A surface that mixes greasy side chains with charged ones sets a binder two tasks at once: it must cover the hydrocarbon, and it must leave each polar group either a partner or access to water. The helical site on this target, a DUF559 domain-containing protein from Microbacteriaceae, posed that problem for a 92-residue minibinder. Nothing was measured in the laboratory; all structures and binding effects are computational predictions.

Target sequence: MLLDGRAESRPESQVRVALVLAGITGLEANVEIRDEAGAFLGRVDLCIARARVVIEYHGDYHRSEPGQWRRDVARARRLRAAGWIVIDLTGDDLADLASVVAQVRSALHH

Starting binder: RIRELRRLFERDPERFRRRLRRALREEIEEQEEEEFGEDSDEIIYYYRDDLFRALANMSFRELERLIESAREHNPEASRVIENALERLLRQQ

Backbone model:
Amino acid sequence: MLLDGRAESRPESQVRVALVLAGITGLEANVEIRDEAGAFLGRVDLCIARARVVIEYHGDYHRSEPGQWRRDVARARRLRAAGWIVIDLTGDDLADLASVVAQVRSALHH
Amino acid sequence: RIRELRRLFERDPERFRRRLRRALREEIEEQEEEEFGEDSDEIIYYYRDDLFRALANMSFRELERLIESAREHNPEASRVIENALERLLRQQ
Repeated sequence: MLLDGRAESRPESQVRVALVLAGITGLEANVEIRDEAGAFLGRVDLCIARARVVIEYHGDYHRSEPGQWRRDVARARRLRAAGWIVIDLTGDDLADLASVVAQVRSALHH
Repeated sequence: RIRELRRLFERDPERFRRRLRRALREEIEEQEEEEFGEDSDEIIYYYRDDLFRALANMSFRELERLIESAREHNPEASRVIENALERLLRQQ
């Protein structure tokens, strides 16, 4: 099942296409993650729920609000505490999409 | 042939990308007319805009790596991409 196709930026789109071409299934975009009690943990760019994997792209923090990186760190911490594997990507990772695919595939086998 | 495709890309990368995008669109449209199986259609048809946007920024090395990965892990997507590349070669 596909979500509504809310790939809002080129970086997220590049990651999504690379994963799809690599045969990775179950990708969902722009998903709210909740813990076992139903508490909101965060909204994430991409996830593979069956494996509890989250994939986040972090853009240029120089142009972000001052507290953005703190919020991103706190969200990743909450997700990891709830048992999610969080893969954090930056612009350097987009220069080697094969490495991104390998990171996701490695996470899927845990 | 990969060497010919690399040569075309290096000559004019922007033109190569436009021609590849057009060839992919044509190939995807032909596949829709043939009533593809539900499993194989889902990946290409639902993500085609993402594919077009990604191609606008890929180097030829990245394209090579993705095609090689697709041959192994997503042969239906690989077939569509390889057919589009053949269309591109025929049009030169």

Each candidate was made by changing binder residues in the current lead, the best design up to that point. The first lead was the starting binder, which could not be placed reliably on the target.

## Candidate 1

With valine in place of Ile43, phenylalanine in place of Leu51 and asparagine in place of Ala54, all in helix 3, the binder was predicted to bind less tightly. Neither version docked convincingly, so contacts could not explain why.

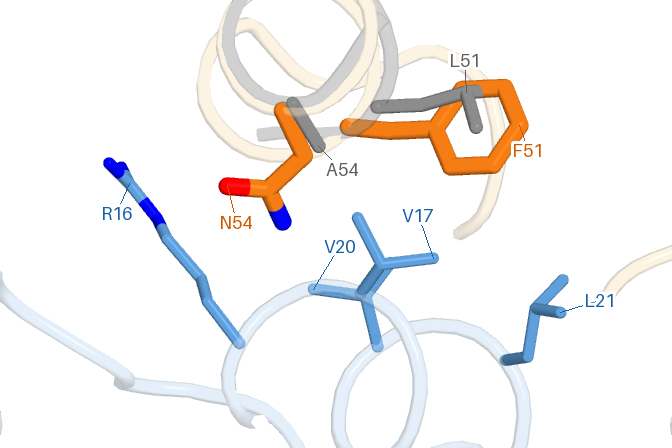
Asparagine at 54 and phenylalanine at 51 near target Arg16, Val17, Val20 and Leu21, with old side chains gray, new ones orange and target residues blue. Only one of the repeated predictions is pictured each time, with dashes for its possible hydrogen bonds; only those that persist from model to model count as bonds in the text.

## Candidate 2

Lysine in place of Arg53 in helix 3 and leucine in place of Ala77 in helix 5 left predicted binding weaker. One change kept a positive charge and the other added bulk, but the binder's position remained uncertain.

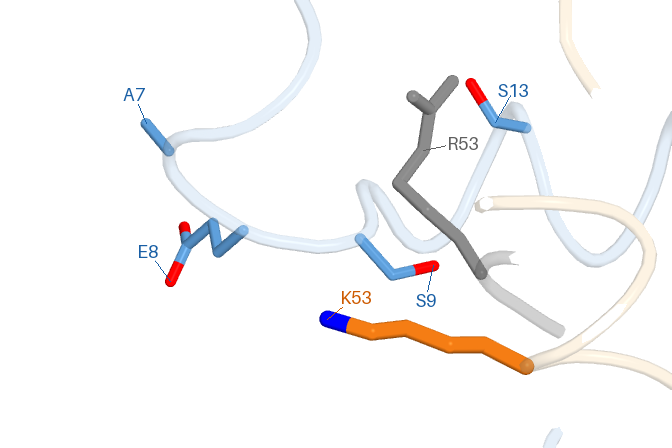
Lysine in place of Arg53, with target Ala7, Glu8, Ser9 and Ser13.

## Candidate 3

Next came tyrosine in place of Asp50, glutamine in place of Asn57 and serine in place of Leu66. They hurt computed binding. Helix 3 lost a charge and helix 4 a hydrophobic side chain, with no dependable complex to show whether either mattered.

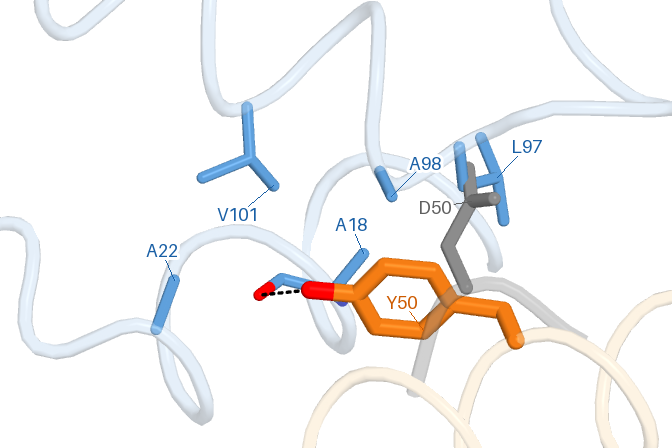
Tyrosine in place of Asp50, with target Ala18, Leu97 and Val101.

## Candidate 4

The modelled interaction of the variant with valine in place of Leu51, lysine in place of Arg53 and tyrosine in place of Ala70 lost strength against the current lead. These changes to helices 3 and 4 again produced no interpretable interface.

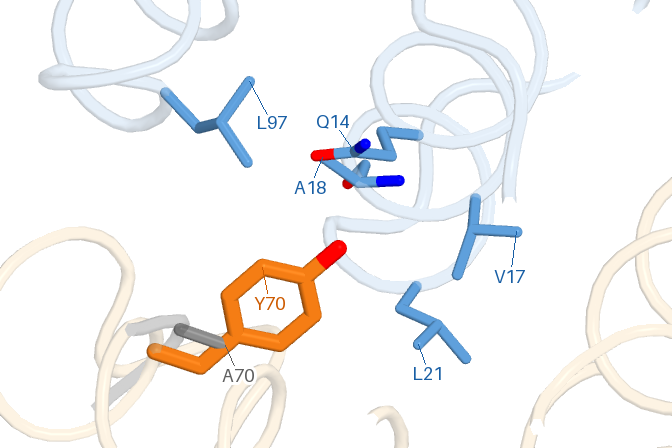
Tyrosine in place of Ala70, with target Val17, Ala18, Leu21 and Leu97.

## Candidate 5

Consider alanine in place of Asp50 and aspartate in place of Asn74, which worsened expected binding. Together they moved a negative charge from helix 3 to a loop, and the docking stayed unresolved.

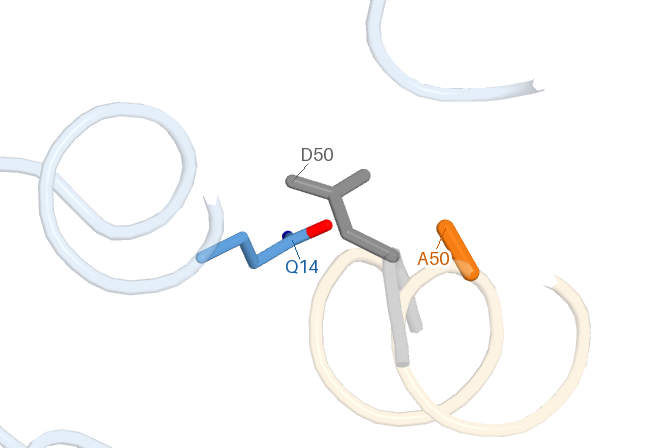
Alanine in place of Asp50, with target Gln14.

## Candidate 6

With methionine in place of Tyr47, glutamate in place of Asp50 and glycine in place of His73, the modelled binder held less tightly. Glycine often destabilizes helices and might have loosened helix 4, but there were no trustworthy contacts to consult.

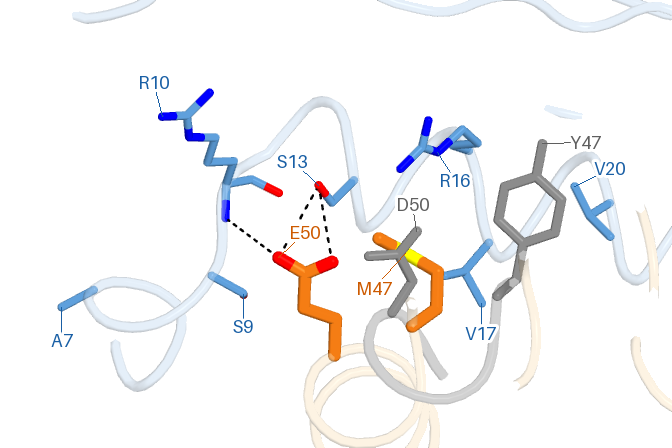
Methionine at 47 and glutamate at 50, with target Ser13, Arg16, Val17 and Val20.

## Candidate 7

Methionine in place of Tyr47, glutamate in place of Asp50 and serine in place of Arg65 left predicted binding far tighter. This became the current lead, and a well-defined complex emerged.

On helix 3, Met47 lay against target Val17 and Val20. Glu50 also touched target Val17, while forming a hydrogen bond to target Ser13 and a salt bridge with target Arg16. On helix 4, Ser65 nestled against target Ala95 and Leu97 and hydrogen-bonded to the target backbone at Asp96 and Leu97.

A small hydroxyl plausibly fitted where arginine was too bulky. However, candidate 6 shared the first two changes and differed at both 65 and 73, so gaining serine could not be separated from keeping histidine.

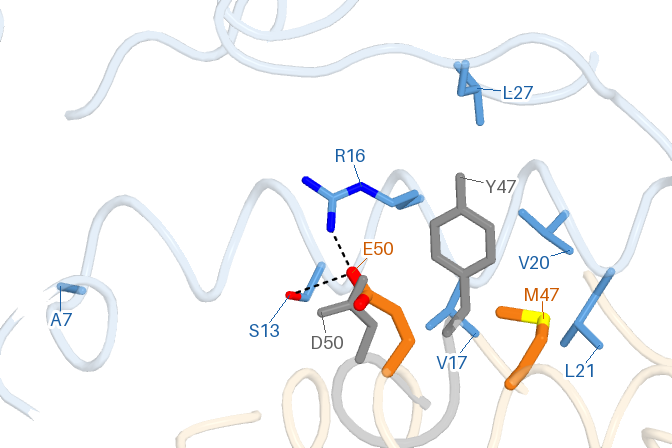
Methionine at 47 and glutamate at 50, with target Ser13, Arg16, Val17, Val20 and Leu21.

## Candidate 8

Take aspartate in place of Met47, threonine in place of Ser69 and aspartate in place of Glu72. They hurt predicted binding. Position 47 lost its hold on target Val17 and Val20, probably because a short, charged side chain is a poor cover for valines. Thr69 met target Val101 instead of Leu97 and Ala98, while position 72 had no lasting contact in either form.

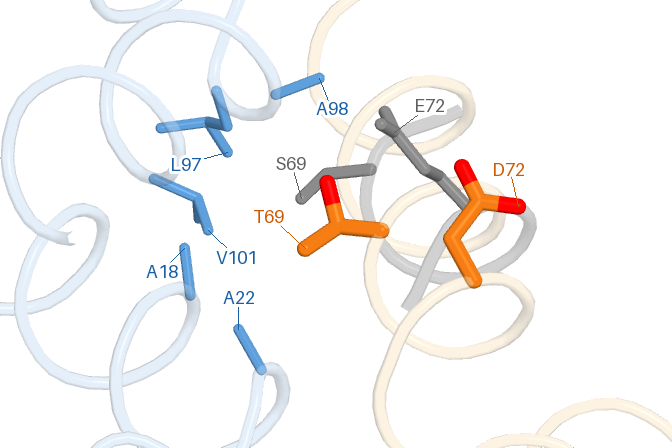
Threonine at 69 and aspartate at 72, with target Leu97, Ala98 and Val101.

## Candidate 9

The computed interaction of the variant with methionine in place of Leu51 and leucine in place of Arg53 weakened greatly, and the binder no longer docked reliably. Leu51 had only grazed target Val17, and Arg53 had brushed target Arg10 and Ser13. Such light contacts did not explain so large a loss.

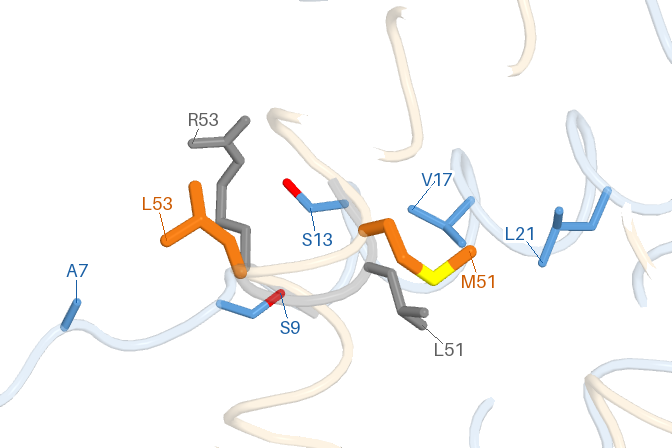
Methionine at 51 and leucine at 53, with target Ser9, Ser13, Val17 and Leu21.

## Candidate 10

Consider aspartate in place of Glu50 and glycine in place of the loop residue Ser59, which worsened modelled binding. Asp50 kept the bonds to target Ser13 and Arg16, but the binder shifted. Despite new packing on target Val17 and Leu21, Met47 left target Val17, Asn57 stopped packing against target Arg10, and Met58 left target Gln14. The shorter acid may have reached its partners at the expense of the surrounding fit, though a looser loop could also have contributed.

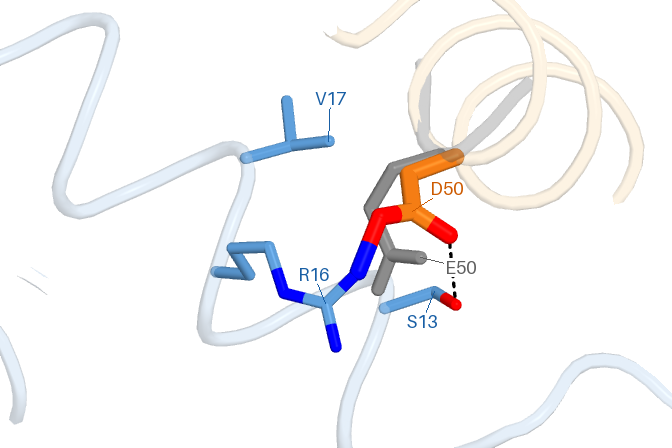
Aspartate in place of Glu50, with target Ser13, Arg16 and Val17.

## Candidate 11

With lysine in place of Asn57, glutamine in place of Arg61 and lysine in place of Glu72, the binder was expected to bind far less tightly. Lys57 still touched target Arg10, but the backbone hydrogen bond was gone and two positive charges now sat together. Gln61 lost the packing and hydrogen bond to target Ala95. Either could have been costly; Lys72 found no stable partner.

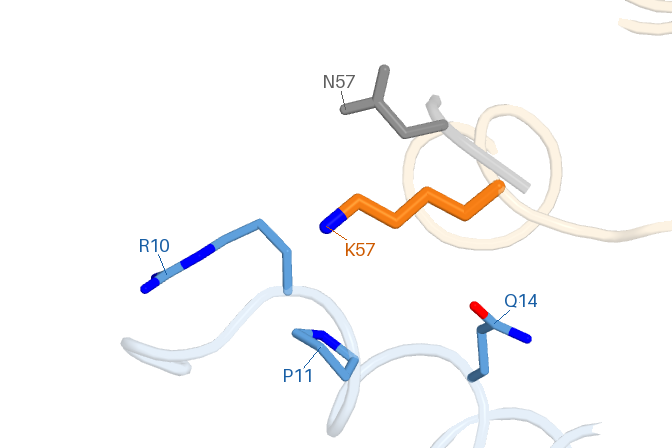
Lysine in place of Asn57, with target Arg10, Pro11 and Gln14.

## Candidate 12

Leucine in place of Asn57 and isoleucine in place of Ser69 left computed binding tighter, and both were carried forward. Ile69 kept target Leu97 and Ala98 and added Ala18, Leu57 rested on target Ser9 instead of Arg10, and binder Leu66 reached target Leu21. Hydrogen bonds to target Arg10, Ala95, Asp96 and Arg105 disappeared, suggesting that better nonpolar burial outweighed them.

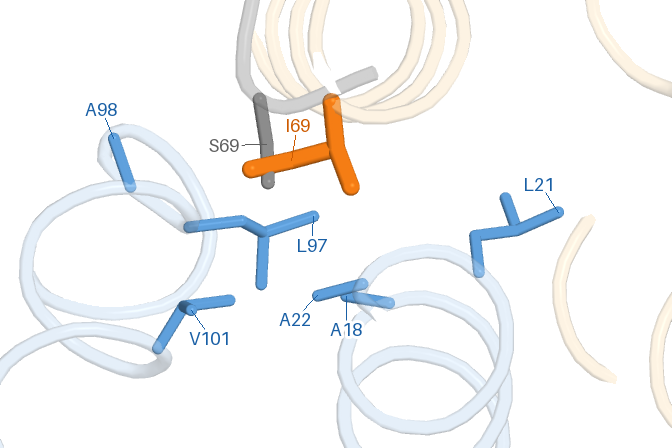
Isoleucine in place of Ser69, with target Ala18, Leu97, Ala98 and Val101.

## Candidate 13

Now for isoleucine in place of Glu50 and glutamate in place of Leu51. They hurt predicted binding badly. Ile50 gave up target Ser13 and Arg16 and lay on target Val17 and Leu21, Glu51 made no steady contact, and the shifted binder lost Met47's contact with target Val20. Reversing the order of acid and hydrocarbon apparently put helix 3 out of step with the surface opposite.

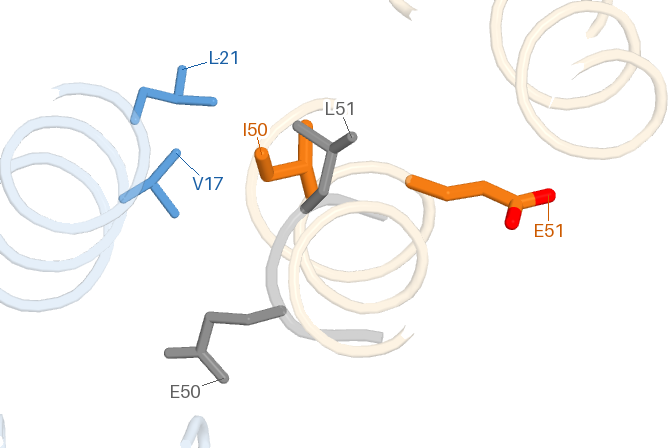
Isoleucine at 50 and glutamate at 51, with target Val17 and Leu21.

## Candidate 14

The modelled interaction of the variant with arginine in place of Leu51 and glycine in place of Leu57 lost much strength. Arg51 fell away from target Val17, and Gly57 traded packing on target Ser9 for a backbone hydrogen bond to target Arg10. The binder moved: its Tyr46 gained target Arg16, but Met47 lost target Val20 and Glu50 lost target Ser13. The new polar contacts seemingly could not repay these losses.

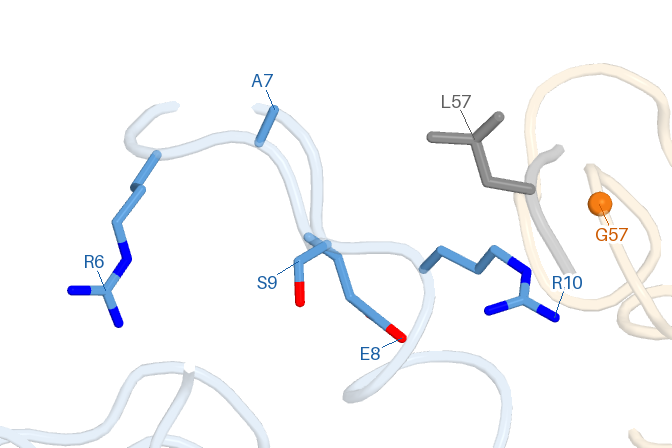
Glycine in place of Leu57, with target Glu8, Ser9 and Arg10.

## Candidate 15

Consider glycine in place of Ala56 and valine in place of Ile69, which improved expected binding and gave a new current lead. Although smaller, Val69 retained target Ala18, Leu97 and Ala98 and added Val101. Ser65 and His73 regained their hydrogen bonds to target Asp96 and Arg105, respectively. On helix 3, Gly56 brushed target Ser9, to which Arg53 gained a backbone hydrogen bond. Trimming bulk may have let both helices seat better, though neither change was tested alone.

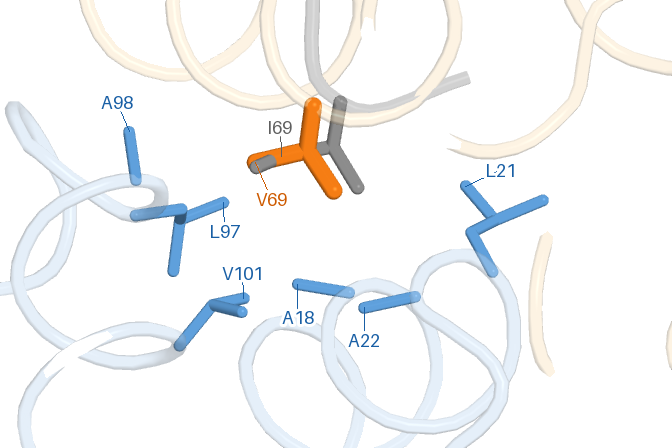
Valine in place of Ile69, with target Ala18, Leu97, Ala98 and Val101.

## Candidate 16

With tyrosine in place of Arg21, arginine in place of Ile43 and leucine in place of Ala77, the binder was predicted to bind much less tightly. Tyr21, on helix 2, reached target Leu3, and Leu77 pressed against target Leu21. Arg43 hydrogen-bonded to that leucine's backbone, but Ile43's packing on target Val20 was lost. Removing this nonpolar cover was one plausible cause, even though every new side chain found a contact.

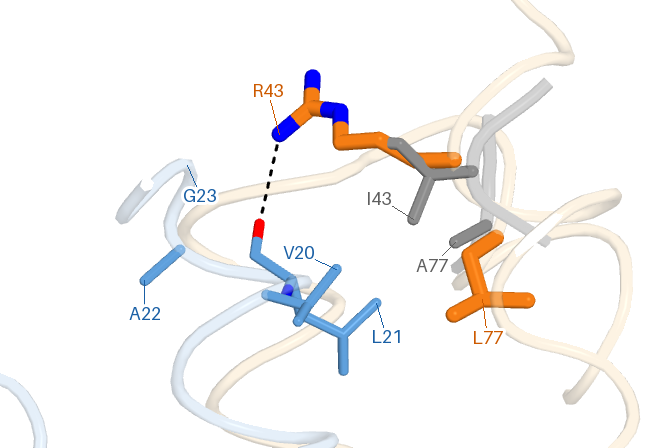
Arginine at 43 and leucine at 77, with target Val20, Leu21, Ala22 and Gly23.

## Candidate 17

Glutamine in place of Glu42, isoleucine in place of Leu51 and isoleucine in place of Phe52 left modelled binding tighter, and all three were kept. Ile51 settled against target Val17, which leucine had only skimmed, and binder Ala54 joined it there. Glu50 lost its contacts with target Ser13 and Val17. Isoleucine, branched nearer the backbone, may have fitted the valine better. Gln42, in a loop, and Ile52 made no lasting target contact, but could have acted indirectly.

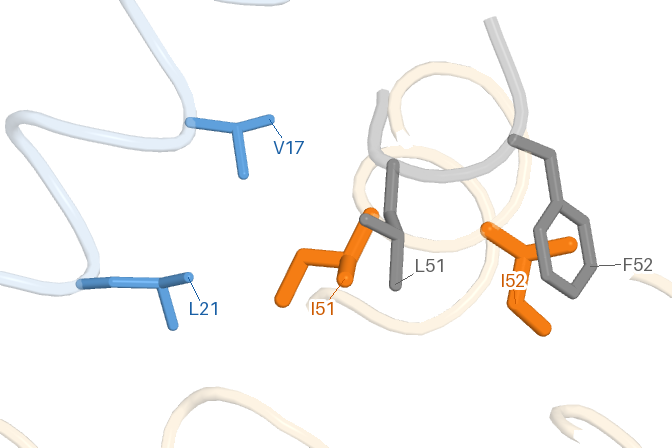
Isoleucines at 51 and 52, with target Val17 and Leu21.

## Candidate 18

Take glycine in place of Leu57 and alanine in place of Val69. They hurt computed binding. Position 57 exchanged packing on target Arg10 for a backbone hydrogen bond to target Gln14, and Ala69 kept target Leu97 and Ala98 but fell short of Val101. Binder Glu62 also lost its hydrogen bond to target Gln14. The smaller residues probably buried too little surface, despite fresh contacts with target Leu21 elsewhere.

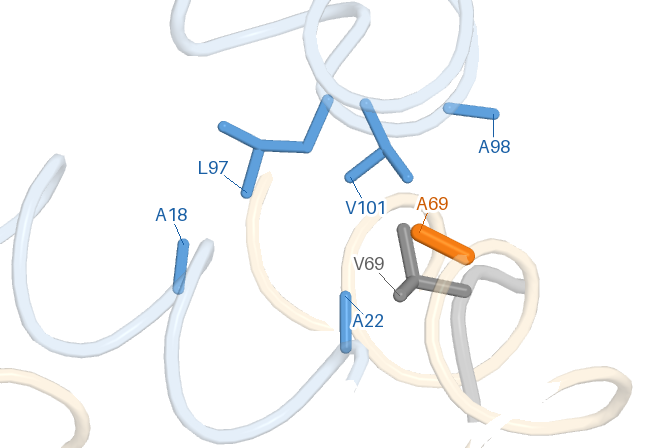
Alanine in place of Val69, with target Leu97, Ala98 and Val101.

## What the target wants

Candidate 17 was the best design overall, with a confidently modelled interface and far stronger predicted binding than the start. It had acquired Gln42, Met47, Glu50, Ile51, Ile52, Gly56, Leu57, Ser65 and Val69.

Final binder: RIRELRRLFERDPERFRRRLRRALREEIEEQEEEEFGEDSDQIIYYMRDEIIRALGLMSFRELESLIEVAREHNPEASRVIENALERLLRQQ

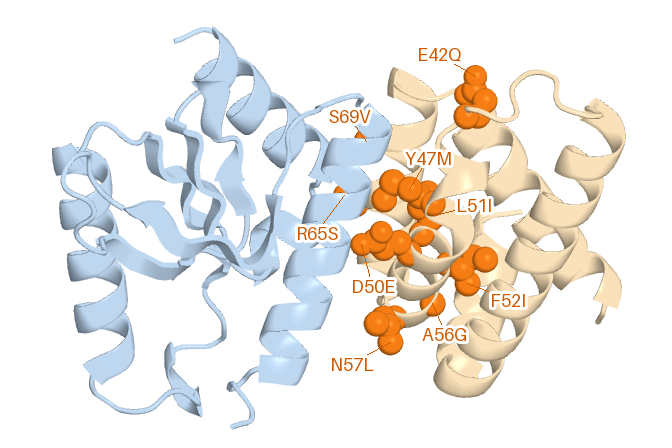
The whole final complex, with the target pale blue, the binder pale orange and side chains that differ from the start as orange spheres.

The predictions favored a nonpolar core spread over two binder helices. On helix 3, Ile43 and Met47 covered target Val20, while Ile51 and Ala54 covered target Val17. On helix 4, Leu66 spanned target Val17, Ala18, Leu21 and Leu97, and a medium-sized valine at 69 suited target Leu97, Ala98 and Val101. Leu57, Met58 and Arg61 added packing against target Arg10, Gln14 and Ala95, respectively.

Around that core, they favored polar groups with the appropriate reach: glutamate at 50 for target Arg16, glutamate at 62 for target Gln14, a small serine at 65 for the target backbone at Asp96 and Leu97, and histidine at 73 for target Arg105.

They disfavored candidates with charge at 43, 47 or 51, aspartate or isoleucine at 50, lysine or glycine at 57, or alanine at 69. Greasiness alone was no guarantee, as methionine at 51 with leucine at 53 showed. Because changes always came in groups, each of these preferences remains an inference from predicted combinations.